# Tuning a minibinder against an actinomycete NUDIX protein

The starting design is a 66-residue helical minibinder, and the model cannot settle on where it sits against its target, a NUDIX domain-containing protein from Actinomycetes. All structures here are computed, and every verdict on binding comes from a prediction about the interface rather than from an experiment.

The target sequence, which may be one domain of the protein: MTEAERPKIGVGVMLLRDSAILLGRRLRAHGAGSYGWCGGHVEFGESLEEAAAREVMEESGLEVHGLSLLCVSNVREYGRHYIDIEFVADTLEGTPVVREPDRLESWAWYPLDSPPSPLFLPVQLALHSYRSGQMYNP

The starting binder: SLNMSFEEAYQSIVAEVAEETGGVGVDTPEDLEEIREVMENLLKKDPDMTYEQVLEQVRGFVTMMP

Predicted complex (target, then binder):
Amino acid sequence: MTEAERPKIGVGVMLLRDSAILLGRRLRAHGAGSYGWCGGHVEFGESLEEAAAREVMEESGLEVHGLSLLCVSNVREYGRHYIDIEFVADTLEGTPVVREPDRLESWAWYPLDSPPSPLFLPVQLALHSYRSGQMYNP
Amino acid sequence: SLNMSFEEAYQSIVAEVAEETGGVGVDTPEDLEEIREVMENLLKKDPDMTYEQVLEQVRGFVTMMP
């Protein structure tokens, strides 16, 4: 019996420093070749903030504080369904390193007003929310 | 419709996308299972999708979602 019909729950974190955001080129499905930021699935029993902070540490080595909700996106594309919850971090500590080199090529800080292309869809939606103030992407 | 069995379409699409990406996003058991799931979801939602339509969606899944 398959459970392929149920949406997955994802989280991500926009890391903003001096009008730049931390992005890296993804190497694995989904979204290989697109630029995204730290994020992943919520594990059983975690709060959303716990999952978000854990993913930032796992992928970049950064410690984040003061997570604020940026958006909720109901992502239904390419045969996948995610409820995606994105945060903005108030502060971050450390220097980003690629901790999962089989999944991500590199980290770099890109100007918020001219991000690289193509953007991973959840990130694209989150930047739309950041710019517009519209927190819900149906 | 696919005009072939699901398994035939799956194997063919995986081979085609793997050739296009040099194996990126199509070379681990996890990748292959995700592609199967994507195809299953697409055809469940729209059983009339053609092979070419499914292939295009899998390309988008593997390389980028927009």

Every substitution is in the binder. Each mutant is made from, and compared with, the best design so far, which I call the baseline.

## 1. V24A

V24A leaves predicted binding essentially unchanged. The substitution trims a branched side chain in a binder loop down to a methyl group. Neither version docks convincingly, so there are no reliable contacts to compare, and the starting design remains the baseline.

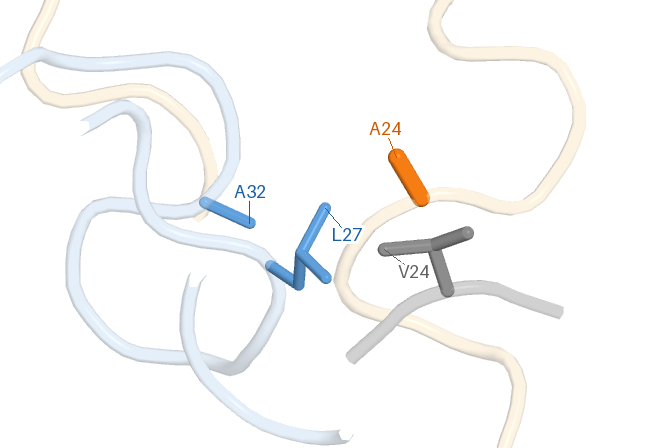
Binder substitution V24A near target L27 and A32, with the old side chain in gray, the new one in orange and target residues in blue. The close-ups each come from a single predicted structure, whose polar contacts are dashed; the text follows the consensus of the predictions, so the two can differ.

## 2. F61M

With F61M, computed binding goes down. A flat aromatic ring in the binder's third helix becomes a flexible chain that is still hydrophobic. The ring may offer a surface that methionine cannot match, but with the placement uncertain both before and after, contacts cannot confirm that. F61 stays.

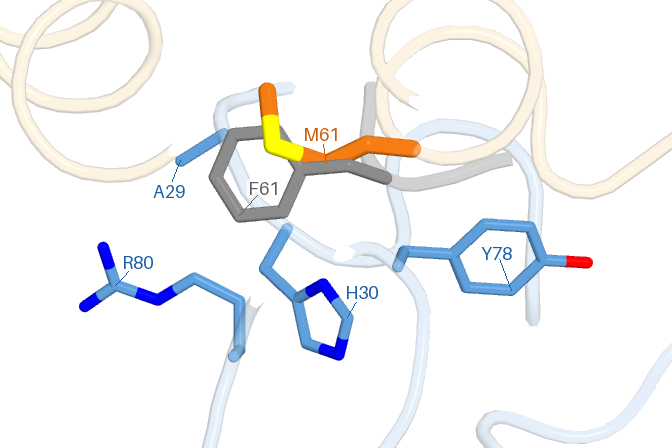
Binder substitution F61M with target A29, H30, Y78 and R80.

## 3. V24L and M64Y

Combining V24L and M64Y improves predicted binding, and the binder now takes up a defined position. L24, in the loop, rests against target L27 and A32. Y64, in the third helix, lies against target G31, S34, Y78, F120 and L121, and it hydrogen bonds to target H30 and to the backbone of L121.

Leucine reaches farther than valine, while tyrosine offers a broad ring and a hydroxyl that methionine lacks. Both plausibly suit this mix of nonpolar surface and hydrogen-bonding groups. Y64 has the more extensive contacts, but the substitutions arrive together, so neither can take the credit alone. Both go into the new baseline.

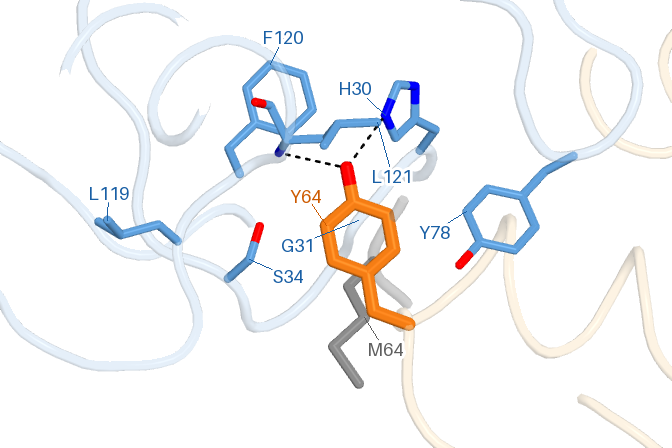
Binder substitution M64Y with target H30, G31, S34, Y78, L119, F120 and L121.

## 4. D27S

D27S makes no real difference to predicted binding. Neither the aspartate nor the smaller, uncharged serine keeps a steady hold on the target from this loop position. Elsewhere, binder D31 gains a hydrogen bond to the backbone of target A29, and binder Y64 loses touch with target S34. The negative charge at position 27 looks dispensable, but the baseline is kept as it is.

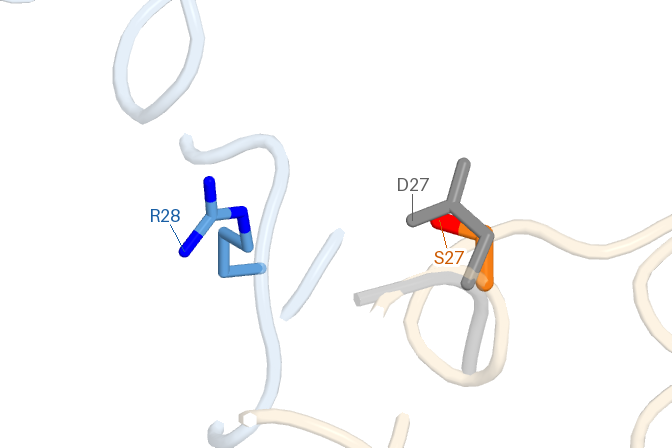
Binder substitution D27S with target R28.

## 5. L24W and G60E

The mutant carrying L24W and G60E is expected to be a much weaker binder. In the baseline, L24 fits against target L27 and A32, while binder G60, in the third helix, only grazes target Y78. The mutant has no dependable placement.

Tryptophan may be too bulky for the space that leucine fills. Alternatively, glutamate may crowd the target's Y78 loop, bringing a charge to a spot that had no side chain at all. The pair cannot distinguish these explanations, and both substitutions are dropped.

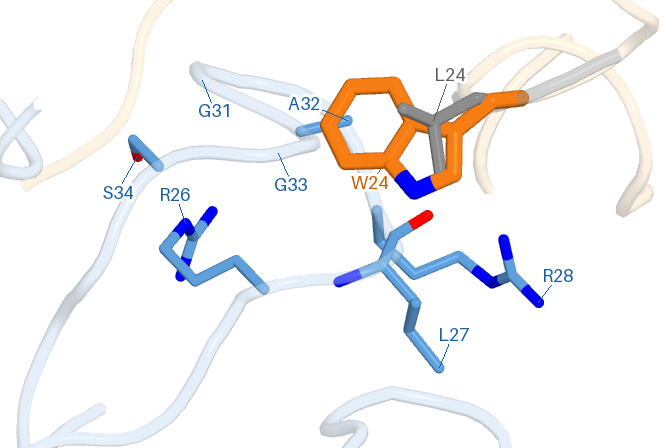
Binder substitution L24W, with the mutant laid onto the earlier design's pose, beside target R26, L27, R28, G31, A32, G33 and S34.

## 6. D27H and E37W

Predicted binding is reduced by D27H together with E37W. Binder D27 has no lasting target contact to lose, whereas E37, in the second helix, forms a salt bridge with target R80. After the change, the docking becomes uncertain.

Tryptophan cannot supply the negative charge for that bridge, and its large ring system needs room. That makes it a reasonable suspect, though histidine could also disturb the binder loop. Neither is carried forward.

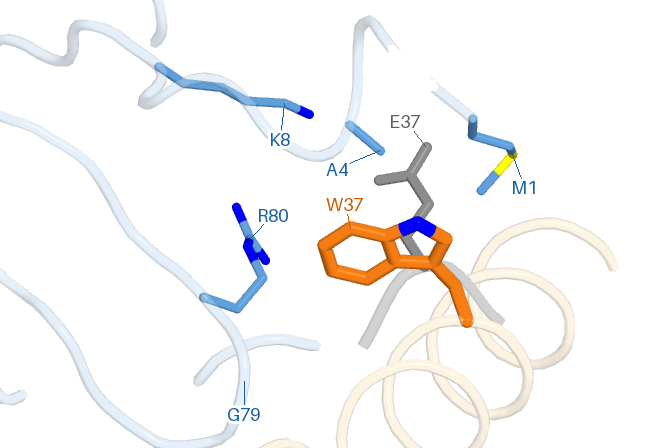
Binder substitution E37W with target M1, A4, K8, G79 and R80.

## 7. E37Y

Computed binding holds about level with E37Y. The salt bridge to target R80 disappears, but the tyrosine lies against R80 and target E5 and hydrogen bonds to E5. Nearby, binder E34 meets target H30 and binder N41 meets target G79, while the backbone of binder T63 bonds to target S34. In exchange, binder L24 leaves target A32, binder T28 leaves target R28, and binder E30 loses its salt bridge to target R103.

These gains and losses appear to cancel. Position 37 evidently can do without a negative charge, so loss of the bridge alone is an unlikely explanation for the previous mutant. The baseline keeps E37.

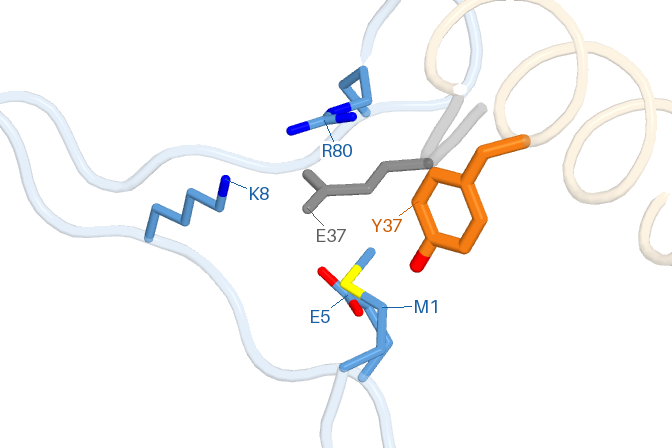
Binder substitution E37Y with target M1, E5, K8 and R80.

## 8. L24V and E34F

L24V plus E34F sends computed binding sharply down. Before the change, L24 touches target L27 and A32, and binder E34, in the second helix, sits at the fringe of target A29, H30 and R80. Afterward, the model cannot place the binder reliably.

Going back to valine shortens the loop's hydrophobic reach, while phenylalanine puts a bulky, nonpolar ring where an acid faced a basic patch. Either could do harm, and the baseline takes neither.

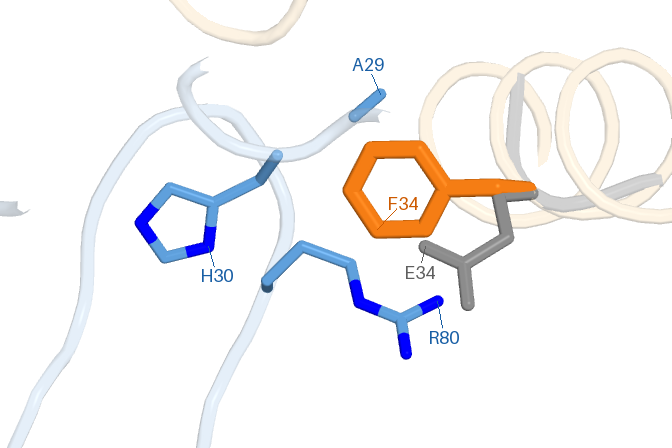
Binder substitution E34F, with the mutant laid onto the earlier design's pose, beside target A29, H30 and R80.

## 9. F61A and Y64K

With F61A and Y64K, the design is expected to be a weaker binder. Baseline F61 nestles against target A29, H30, Y78 and R80, and its backbone hydrogen bonds to that of target G31. Y64 covers the neighboring patch around target Y78, F120 and L121. The mutant has no well-defined docking.

Alanine removes most of one side chain, and lysine replaces the other ring with a flexible, positively charged chain. Losing so much aromatic surface is a likely cause, although each position's share is unknown. Both rings stay in the baseline.

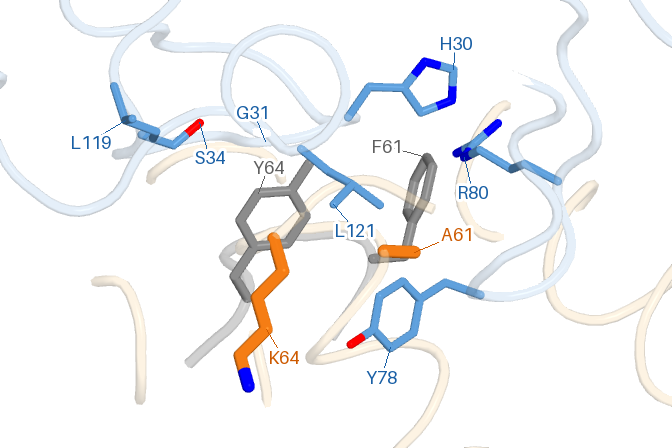
Binder substitutions Y64K and F61A with target H30, G31, S34, Y78, R80, L119 and L121.

## 10. Q57M and F61T

Pairing Q57M with F61T reduces predicted binding. Binder Q57, in the third helix, only brushes target Y78 and G79 in the baseline, while F61 is well seated against target Y78, R80, A29 and H30. The mutant's position is unresolved.

Threonine is too short to cover what the ring covers, and its branching suits a helix poorly. This agrees with the methionine and alanine mutants in suggesting that position 61 benefits from its ring, though losing the polar amide of Q57 may matter too. Both substitutions are discarded.

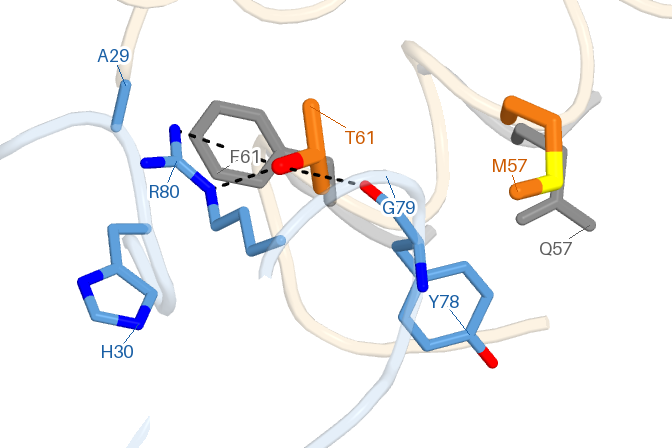
Binder substitutions F61T and Q57M with target A29, H30, Y78, G79 and R80.

## 11. D31Y and G60F

Computed binding falls when D31Y and G60F are made together. Binder D31, in the second helix, had a salt bridge with target R28, and G60 had only glancing contact with target Y78. No trustworthy arrangement emerges for the mutant.

Tyrosine gives up the charge pairing, and phenylalanine adds bulk where there may be little room. Both mutants that enlarge G60 fare worse, but each carries a second substitution, so the case for glycine is only suggestive. The baseline is unchanged.

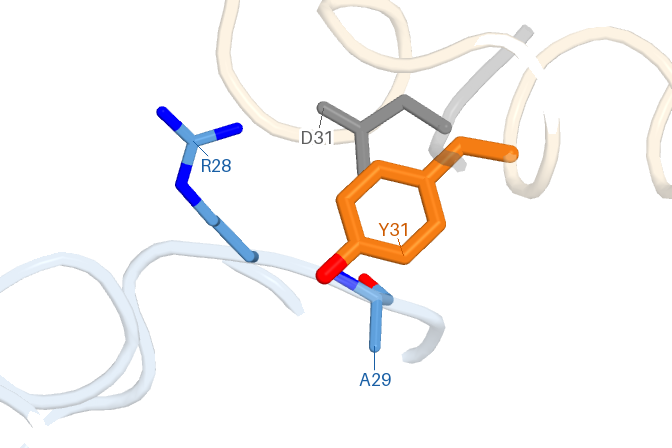
Binder substitution D31Y with target R28 and A29.

## 12. N41D

N41D neither raises nor lowers predicted binding appreciably. In the binder's second helix, the asparagine hydrogen bonds to the backbone of target G79. Aspartate, similar in shape but charged, instead forms a salt bridge with target R80, hydrogen bonds to target T2 and touches target A4.

Binder D31 also gains a bond to the backbone of target A29. However, three binder residues lose partners: T28 parts from target R28, E30 from target R103, and Y64 no longer hydrogen bonds to target H30. The new salt bridge seems to be part of an even trade, and N41 is retained.

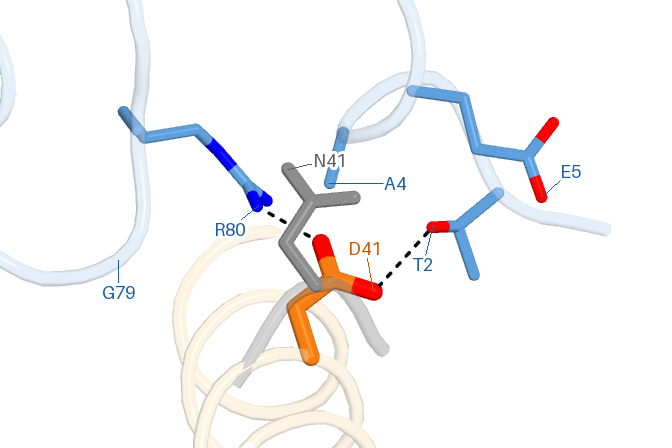
Binder substitution N41D with target T2, A4, E5, G79 and R80.

## 13. D27S and T63A

D27S combined with T63A greatly improves predicted binding. Position 27 still has no steady target partner. In the third helix, T63 only skimmed target G31 and A32, whereas A63 hydrogen bonds through its backbone to target S34.

The whole binder shifts. Its L24 gains contact with target R28, its N41 settles against target G79, and its Y64 makes a backbone-to-backbone hydrogen bond with target L121. Contacts are lost between binder L24 and target A32, binder T28 and target R28, and binder F61 and target A29.

D27S alone was neutral on this same baseline, which points to T63A, either by itself or in concert with serine. Alanine is smaller and more comfortable in a helix than threonine, and may let this end of the binder seat better. The bond to target S34 is unlikely to be the whole reason, since it also appeared with E37Y to no benefit. Both substitutions join the baseline.

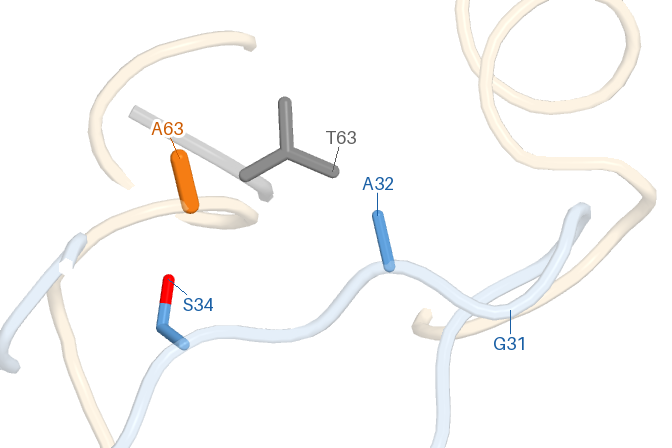
Binder substitution T63A with target G31, A32 and S34.

## 14. P66I

Computed binding goes up with P66I. The binder's terminal proline lay against target F120 and P122. Isoleucine instead leans on target R28, and its backbone hydrogen bonds to target S34, including to that residue's backbone.

Proline has no backbone NH to donate and restricts the chain's shape, so replacing it plausibly frees the tail to pair with this target strand. Binder L24 also gains target G31 and A32, and binder S27 now touches target H30. Binder A63 gives up its bond to target S34, and binder M65 leaves target V75. This mutant becomes the baseline.

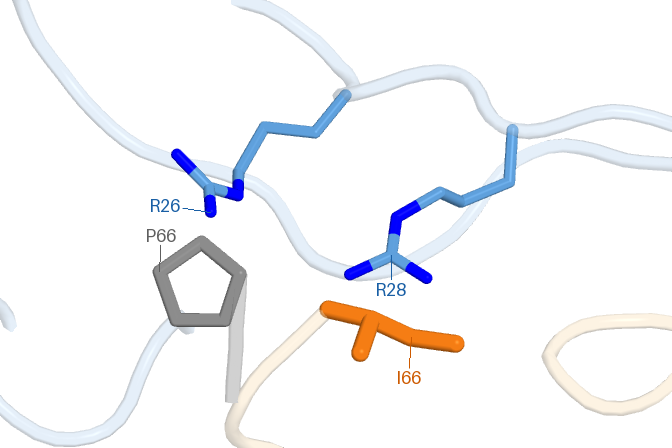
Binder substitution P66I, with the old binder laid onto the new pose, beside target R26 and R28.

## 15. F61P and A63E

A large drop in predicted binding follows F61P and A63E. In the current baseline, F61 rests on target R80, and A63 makes only slight contact with target S34 and P118. The mutant can no longer be positioned with confidence.

Proline removes the ring and is likely to disrupt the third helix just ahead of the binder's contact-rich tail. Glutamate adds length and charge at a position where a small residue has served well. Either or both could be responsible, and neither is kept.

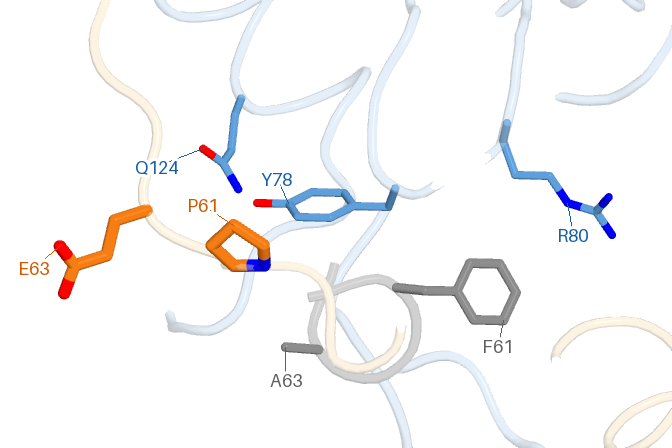
Binder substitutions F61P and A63E, with the mutant laid onto the earlier design's pose, beside target Y78, R80 and Q124.

## 16. N41H

The N41H mutant is expected to be a far weaker binder. Baseline N41 hydrogen bonds to target E5 and to the backbone of target G79, and it lies against G79. Histidine preserves all of this and adds some packing against E5, so the contacts do not explain the loss. The baseline keeps asparagine.

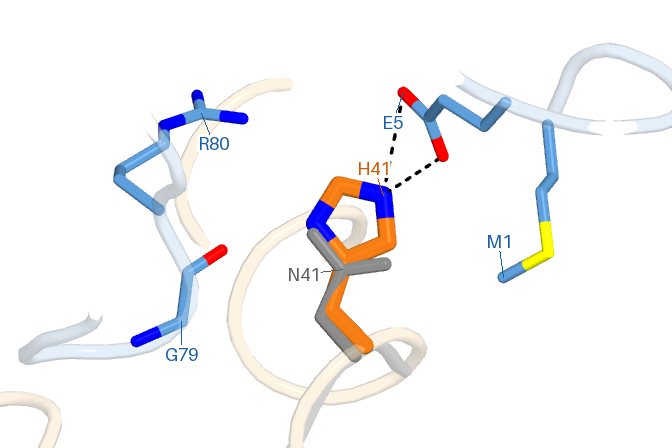
Binder substitution N41H with target M1, E5, G79 and R80.

## The best design and what this target wants

The best design overall is the baseline from mutant 14, carrying V24L, D27S, T63A, M64Y and P66I. Its predicted binding is greatly improved over the start, and its interface is modelled with confidence.

Its sequence: SLNMSFEEAYQSIVAEVAEETGGLGVSTPEDLEEIREVMENLLKKDPDMTYEQVLEQVRGFVAYMI

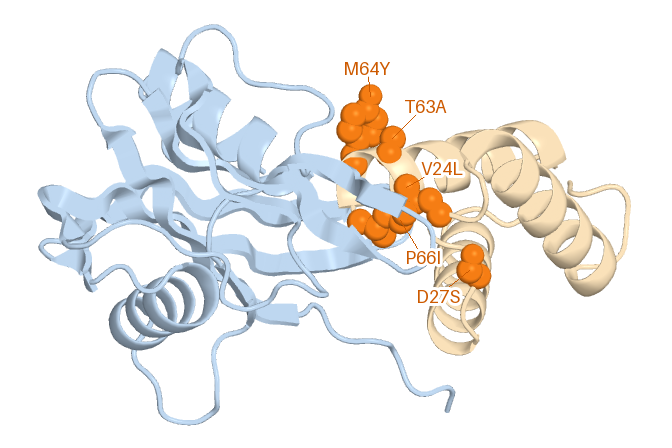
The whole final complex, with the target in pale blue, the binder in pale orange and side chains that differ from the start as orange spheres.

The predictions favor an acidic second helix facing the target's arginines. Binder D31 pairs with target R28, E34 with both R28 and R80, and E37 with R80, although tyrosine is tolerated at 37 in an earlier baseline. Binder V38 and L42 add nonpolar contact with target R80 and G79, respectively. Position 41 does best with a compact polar side chain: asparagine links target E5 and G79, and aspartate performs comparably in the earlier baseline.

At the binder's C-terminal end, the predictions favor aromatic and hydrophobic residues. F61 lies on target R80, Y64 on target Y78 and P118, and M65 on target Y78, Y82 and L121. Backbone hydrogen bonds accompany this packing, from binder Q57 to the backbone of target Y78, from the backbone of Y64 to target L121, and from the backbone of I66 to target S34. Small alanine is preferred at 63, and isoleucine over proline at 66. In the binder loop, a medium-sized leucine at 24 fits against target R28, G31 and A32, with serine at 27 beside target H30.

The clearest things to avoid, on these predictions, are histidine at 41 and giving up the ring at 61. Tryptophan at 24 or 37, aromatics at 31 or 34, larger residues at 60, glutamate at 63 and lysine at 64 also accompany reduced computed binding, but only in double mutants, so those warnings are less certain.